Researcher: This site mixes acidic loops with exposed hydrophobic side chains, so a binder must cover greasy surface without leaving buried charges unpaired. The target is bacterial D-alanine--poly(phosphoribitol) ligase subunit 2: METHMEELLRILKELRPDIDFNEKKALIDDGVLDSFDIVALVGEIGETFDVQIGVEGLVPENFNTVQAILGLINRLRDGE

The starting antibody Fv is: VH: EVTLKESGPALVKPTQTLTLTCTFSGFSLSDPGVEAGWIRQPPGKALEWLANIWGPYFKFYNPSLKNRLTISKDTSKNQVVLTMTNMDPVDTATYYCARIPARAFDVWGQGTMVTVSS VL: DIQMTQSPSSLSASVGDRVTITCLASEDIIGRLAWYQQKPGKAPKLLIYAADDLESGVPSRFSGSGSGTDYTLTISSLQPEDFATYYCQQFYFAFYTFGGGTKVEIK

Predicted complex (target, then binder):
Amino acid sequence: METHMEELLRILKELRPDIDFNEKKALIDDGVLDSFDIVALVGEIGETFDVQIGVEGLVPENFNTVQAILGLINRLRDGE
Amino acid sequence: EVTLKESGPALVKPTQTLTLTCTFSGFSLSDPGVEAGWIRQPPGKALEWLANIWGPYFKFYNPSLKNRLTISKDTSKNQVVLTMTNMDPVDTATYYCARIPARAFDVWGQGTMVTVSS
Amino acid sequence: DIQMTQSPSSLSASVGDRVTITCLASEDIIGRLAWYQQKPGKAPKLLIYAADDLESGVPSRFSGSGSGTDYTLTISSLQPEDFATYYCQQFYFAFYTFGGGTKVEIK
Repeated sequence: METHMEELLRILKELRPDIDFNEKKALIDDGVLDSFDIVALVGEIGETFDVQIGVEGLVPENFNTVQAILGLINRLRDGE
Repeated sequence: EVTLKESGPALVKPTQTLTLTCTFSGFSLSDPGVEAGWIRQPPGKALEWLANIWGPYFKFYNPSLKNRLTISKDTSKNQVVLTMTNMDPVDTATYYCARIPARAFDVWGQGTMVTVSS
Repeated sequence: DIQMTQSPSSLSASVGDRVTITCLASEDIIGRLAWYQQKPGKAPKLLIYAADDLESGVPSRFSGSGSGTDYTLTISSLQPEDFATYYCQQFYFAFYTFGGGTKVEIK
């Protein structure tokens, strides 16, 4: 059975196969992901994890690390 | 037709803060996918990207200038505002605003020349 | 950050000539590159998006190619109105950088 982290890493790898997400730690602060990447990522997360990321969740600290993105997903699923 | 227009002072003294405003016509900055930014060009020199803003919270700054730059958006006025502190004569340039719907700057303003001198 | 090295810095050519301008990125940018034309006293104009996609209204004599670190803008038959400076720009990182420009003069 696949964990949420494993699913998230697959989404990220499909979106940006050129990026080693094990090495990149400041995805927003270092400009690794742009606004277009974030829009696509939000769509894939919403579909895969059955969550709705609202505008209040679209802040840099939620997307700056893989762990932050996973934390956002887990918070949204726990609030269901 | 989408147009952008820069406004602000033509002359700034060294150490002063520059504030530039970009006004959008024919397109709404409240559209959630819209990103806008600022680029400058010193006379006879290459283009230099300064800052972008996407939504209310995502702001991207040129790392070499980030301590001097602030970008904001006023969707009620359809404006993007750039503030640059501690101006110096080397900052003399034409300042452009531009729209970024797909990672490239597809619509540019005409530019505004800013001269920094005593 | 990603440095963009553009060459040549200037060139002169005759109407009808084929002109090639190159842009070298300091690392692989996976085709995330745009080309702009700037005429004197005017704002830049987007010509080519994503290395090879011609922007609407741009004449078909303009084309882009390349991959990895090496990218090329070609004007297949130079026209008098193509006198301008051309810039490449990477958008692989959100911290955009431009090439130094290539000034094209018509003989």

Modeller: All structures and binding effects here are computed, and none is measured in a laboratory. H: and L: mark the antibody's heavy and light chains, and unprefixed residues belong to the target. Numbering is sequential along each chain.

Researcher: What does H:Phe58 to Leu, in CDR-H2, do?

Modeller: It is predicted to be harmless but no improvement, so the start remains the current lead. The ring lies against target Ile28, Ile38, Leu58, Val59 and Pro60, whereas leucine reaches only Ile38. H:Trp54 shifts from Ile38 to target Leu58 and H:Tyr57 picks up Val55 and Glu56, which may compensate.

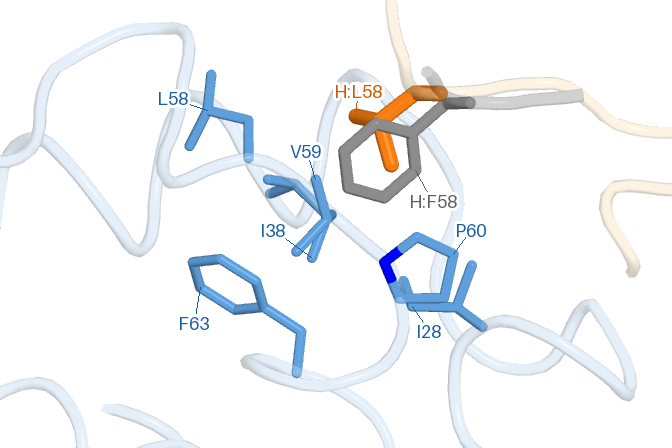
H:Phe58 to Leu, with the old side chain gray, the new one orange, and target residues including Ile28, Ile38 and Pro60 blue. Only one of the repeated predictions is pictured each time, with dashes for its possible hydrogen bonds; only those that persist from model to model count as bonds in the text.

Researcher: And H:Arg103 to Tyr in CDR-H3, with L:Phe95 to Leu in CDR-L3?

Modeller: That pair is predicted to be very harmful. The arginine forms salt bridges with target Asp34 and Asp37 and leans on Phe36, while L:Phe95 covers Asp30 and Gly31. The mutant cannot be placed reliably, and this comparison cannot divide the blame.

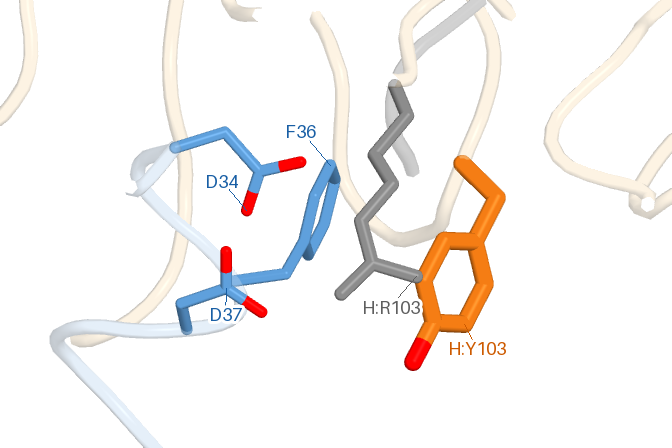
H:Arg103 to Tyr beside target Asp34, Phe36 and Asp37.

Researcher: What about H:Arg103 to Asn alone?

Modeller: The prediction is strongly harmful, with no dependable binding geometry. Asparagine is short and neutral, so it probably cannot replace a long, positive side chain that pairs with both aspartates.

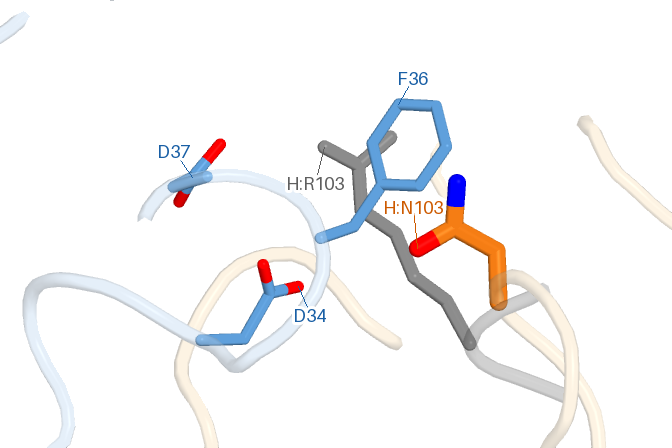
H:Arg103 to Asn near target Asp34, Phe36 and Asp37.

Researcher: Suppose H:Arg103 to Glu comes with L:Phe95 to His.

Modeller: Together they are predicted to be very harmful. Glutamate still touches target Phe36, but the salt bridges vanish, and the aspartates presumably repel it. Histidine only grazes Asp30 and Gly31, which may add to the cost.

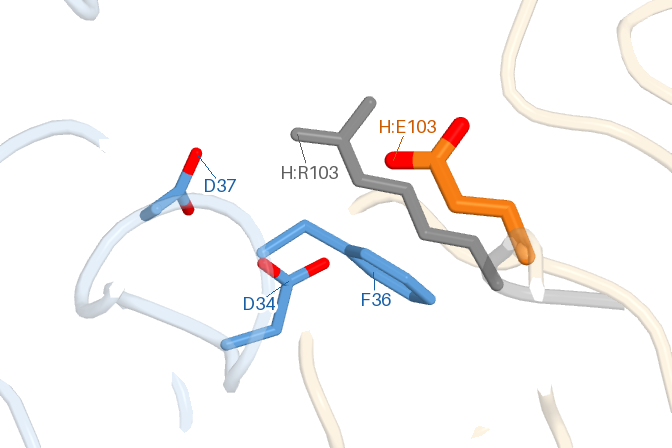
H:Arg103 to Glu with target Asp34, Phe36 and Asp37.

Researcher: In CDR-H2, how do H:Trp54 to Leu and H:Tyr57 to Val fare together?

Modeller: A large harmful effect is predicted. The tryptophan rests on target Ser35, Ile38 and Val39, and the tyrosine on Val59. Smaller side chains probably cover this mostly hydrophobic patch less well, though the mutant's placement is too uncertain to tell.

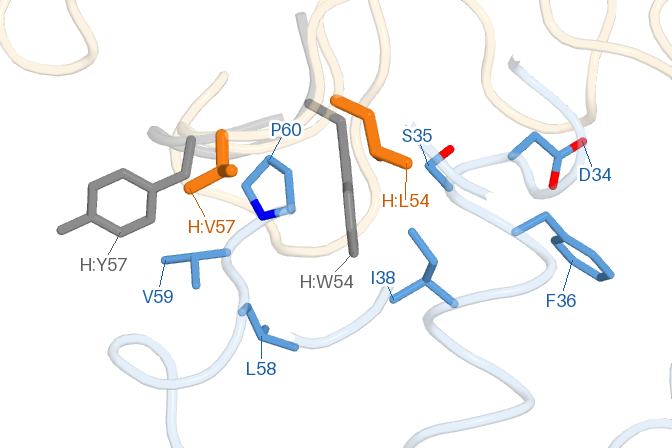
H:Trp54 to Leu and H:Tyr57 to Val, overlaid on the earlier design's pose, with target Ser35, Ile38 and Val59.

Researcher: What does H:Arg103 to Tyr do by itself?

Modeller: Even alone it is predicted to be very harmful, and no trustworthy complex emerges. The earlier pairing therefore did not need its light-chain change to suffer. A ring and a hydroxyl apparently cannot substitute for positive charge.

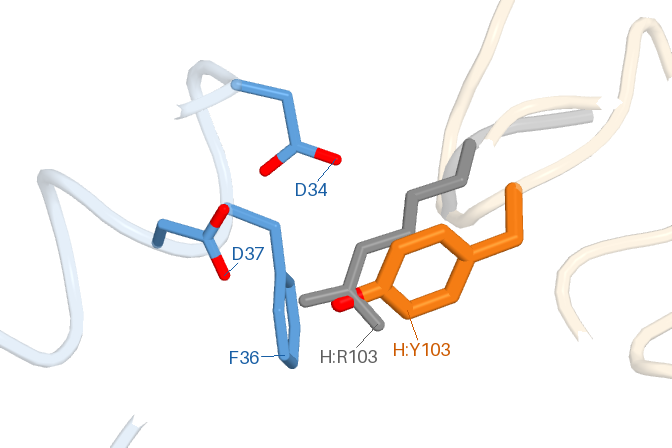
H:Arg103 to Tyr, overlaid on the earlier design's pose, with target Asp34, Phe36 and Asp37.

Researcher: And H:Pro101 to Ala, in the same loop?

Modeller: This is predicted to be helpful and becomes the current lead. Proline has no persistent target contact, and alanine merely brushes Phe36. However, neighbouring H:Ile100 now settles against Phe36, while L:Ala94 loses contact with Asp34. Lifting proline's backbone constraint may let the loop fit the target's ring better.

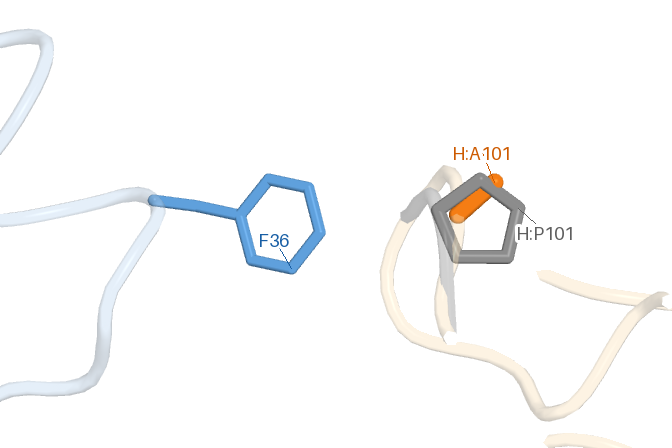
H:Pro101 to Ala beside target Phe36.

Researcher: What happens on adding L:Phe91 to Val, in CDR-L3?

Modeller: The predicted effect is helpful, so the current lead now carries both changes. Either side chain only skims target Asp34, but L:Ala94 regains its contact there. The smaller residue may act indirectly, giving the loop room to settle.

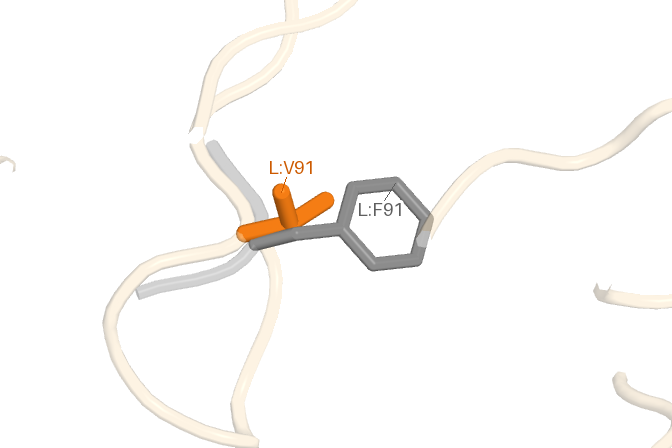
L:Phe91 to Val, with no target residue close enough to draw.

Researcher: How about H:Tyr57 to Ile?

Modeller: It is predicted to be very harmful. Isoleucine keeps the contact with target Val59 and even adds Pro60, so the contacts do not explain the loss.

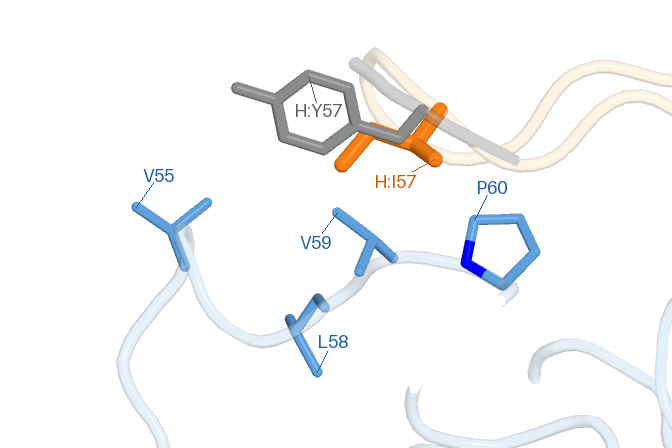
H:Tyr57 to Ile near target Val55, Leu58, Val59 and Pro60.

Researcher: And H:Trp54 to Leu with H:Ile100 to Val?

Modeller: This mutant also comes out as strongly harmful in the predictions. Leucine keeps target Ser35 but loses Ile38 and Val39, while valine still meets Phe36. L:Arg32 also loses a salt bridge to Asp34 present in the current lead. Reduced hydrophobic cover is a plausible cause, but neither change is isolated.

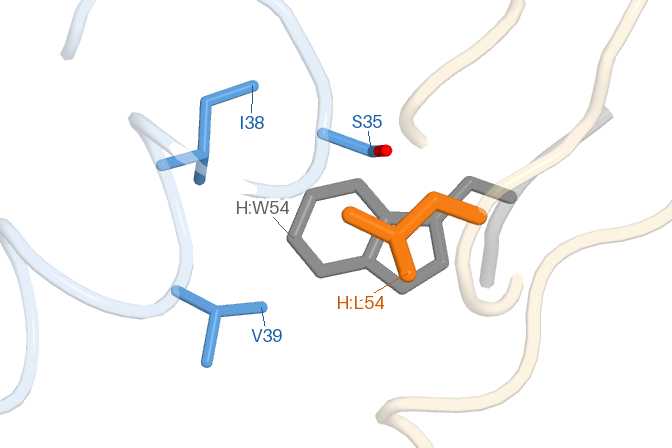
H:Trp54 to Leu beside target Ser35, Ile38 and Val39.

Researcher: What does H:Arg103 to Asn do in the current lead?

Modeller: Here too it is predicted to be very harmful, leaving no reliable placement. The changes carried forward evidently do not make up for removing the charge that pairs with target Asp34 and Asp37.

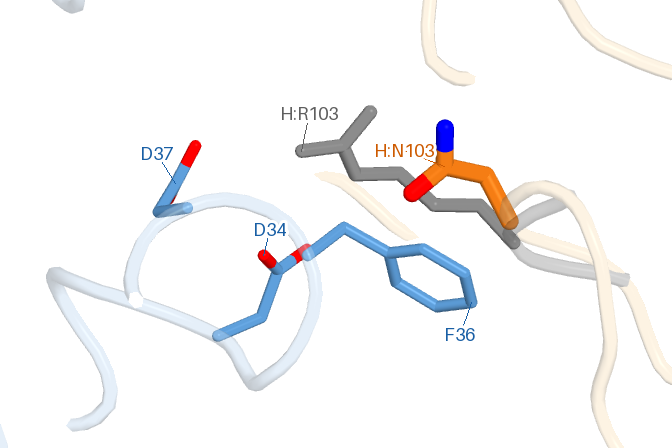
H:Arg103 to Asn, overlaid on the earlier design's pose, with target Asp34, Phe36 and Asp37.

Researcher: What of L:Arg32 to Tyr, in CDR-L1?

Modeller: The change is predicted to be harmful by a wide margin. This arginine sits close to the like charge of target Arg16, but also forms salt bridges with Asp34 and Asp37. Tyrosine holds no lasting contact, and L:Ile30 comes away from Asp18. The bridges seem to be worth more than relief from the repulsion.

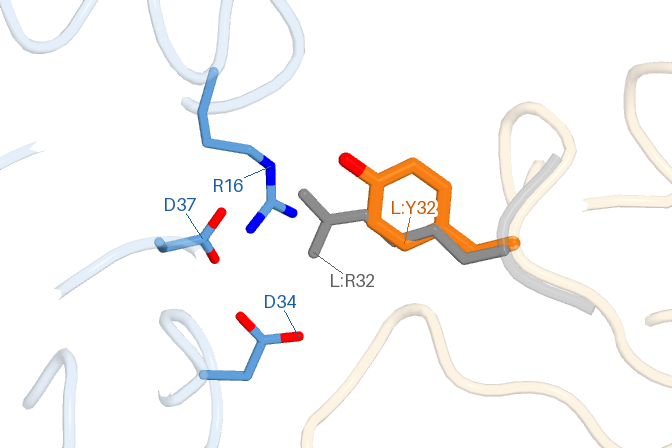
L:Arg32 to Tyr with target Arg16, Asp34 and Asp37.

Researcher: How do L:Phe93 to Asn and L:Tyr96 to Trp, both in CDR-L3, compare?

Modeller: They are predicted to be helpful together, and both join the current lead. Phenylalanine's contact with target Val32 gives way to a faint touch of asparagine on Gly31, and neither residue at L:96 steadily meets the target. Nearby, L:Tyr92 gains a hydrogen bond to Arg16. A subtle reshaping of the loop may be responsible, but neither change can take sole credit.

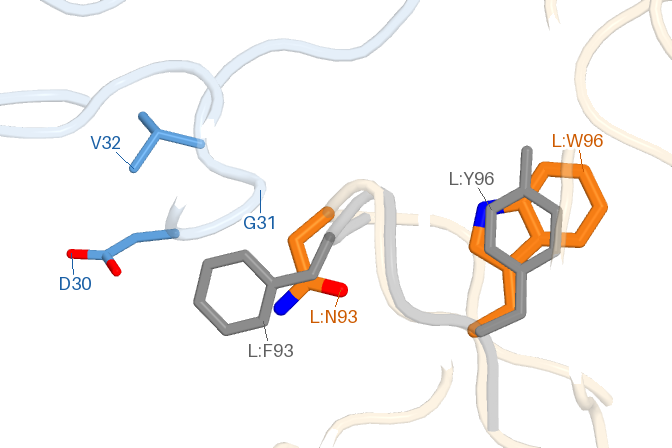
L:Phe93 to Asn and L:Tyr96 to Trp near target Asp30, Gly31 and Val32.

Researcher: Consider H:Glu35 to Ser, in CDR-H1, with H:Arg103 to Tyr.

Modeller: A severely harmful result is predicted. Serine loses glutamate's hydrogen bond to target Ser35. Tyrosine lies against Asp34 and Phe36 but cannot form salt bridges. Since that change alone is very costly in the starting design, the serine's share is unclear.

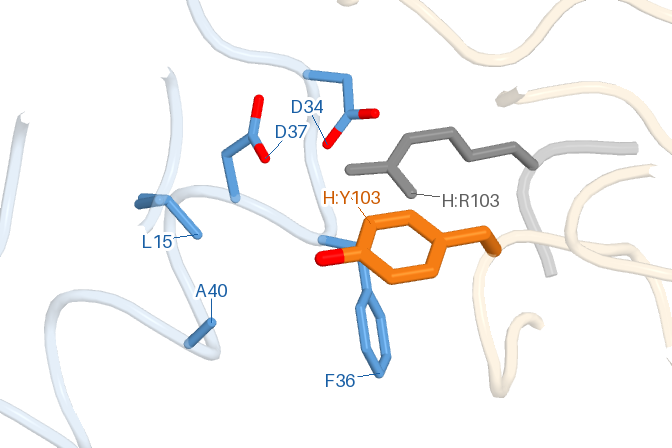
H:Arg103 to Tyr among target Leu15, Asp34, Phe36, Asp37 and Ala40.

Researcher: And L:Tyr92 to Trp with L:Phe95 to Gly?

Modeller: The combination is predicted to be very harmful. Tryptophan touches target Arg16 and Asp18 but lacks tyrosine's hydrogen bonds to them, and glycine gives up Asp30 and Gly31. L:Arg32 also loses its bridge to Asp34. New contacts from H:Phe60 and H:Lys66 apparently fail to compensate.

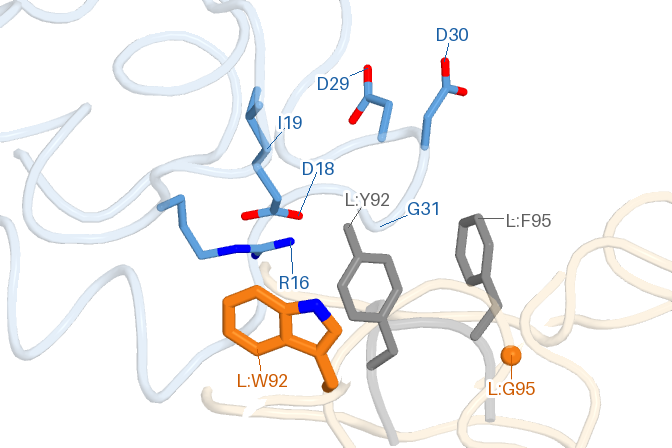
L:Tyr92 to Trp and L:Phe95 to Gly near target Arg16, Asp18, Asp30 and Gly31.

Researcher: What about L:Asp53 to Asn, in CDR-L2?

Modeller: It is predicted to be harmless, with no clear gain, so the current lead stands. Neither residue makes sustained contact with the target, which probably explains why removing this charge matters little.

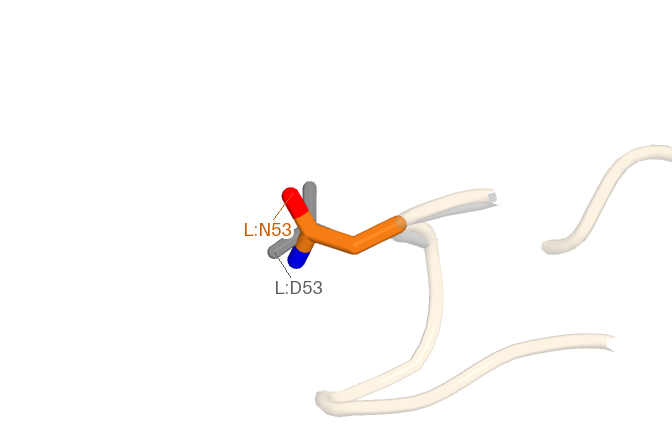
L:Asp53 to Asn, with no target residue near enough to show.

Researcher: Which design is best overall?

Modeller: The one carrying H:Pro101 to Ala, L:Phe91 to Val, L:Phe93 to Asn and L:Tyr96 to Trp. It is predicted to be far better than the start, with a confidently modelled interface: VH: EVTLKESGPALVKPTQTLTLTCTFSGFSLSDPGVEAGWIRQPPGKALEWLANIWGPYFKFYNPSLKNRLTISKDTSKNQVVLTMTNMDPVDTATYYCARIAARAFDVWGQGTMVTVSS VL: DIQMTQSPSSLSASVGDRVTITCLASEDIIGRLAWYQQKPGKAPKLLIYAADDLESGVPSRFSGSGSGTDYTLTISSLQPEDFATYYCQQVYNAFWTFGGGTKVEIK

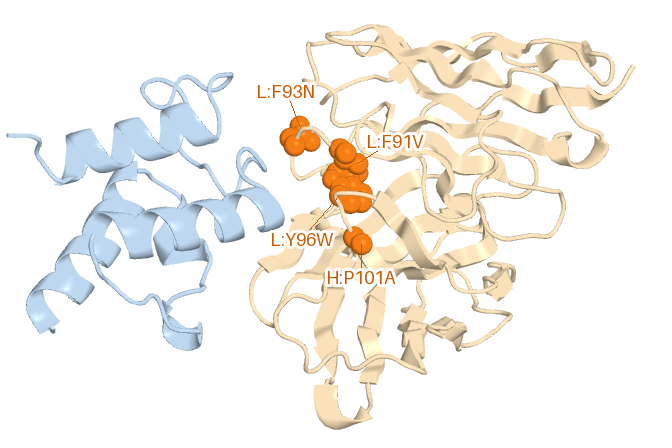
The final complex, with the target pale blue, the binder pale orange and side chains differing from the start as orange spheres.

Researcher: So what does this target want from a binder?

Modeller: The predictions favor arginines at H:103 and L:32, paired with target Asp34 and Asp37. Over the hydrophobic patch around Ile38, Val39 and Val59, they favor H:Trp54 and H:Tyr57, while H:58 accepts Phe or Leu. They also favor keeping L:Tyr92 hydrogen-bonded to Arg16 and Asp18, L:Phe95 against Asp30 and Gly31, and H:Glu35 bonded to Ser35, although the evidence for these and for H:Trp54 comes only from paired changes.

The predicted gains lie beside the main contacts, where Ala at H:101, Val at L:91, and Asn at L:93 with Trp at L:96 seem to help their neighbours fit. The changes to avoid are those that neutralize or reverse the arginines' charges, or that swap out the favored rings, even when the replacement appears to touch more of the target.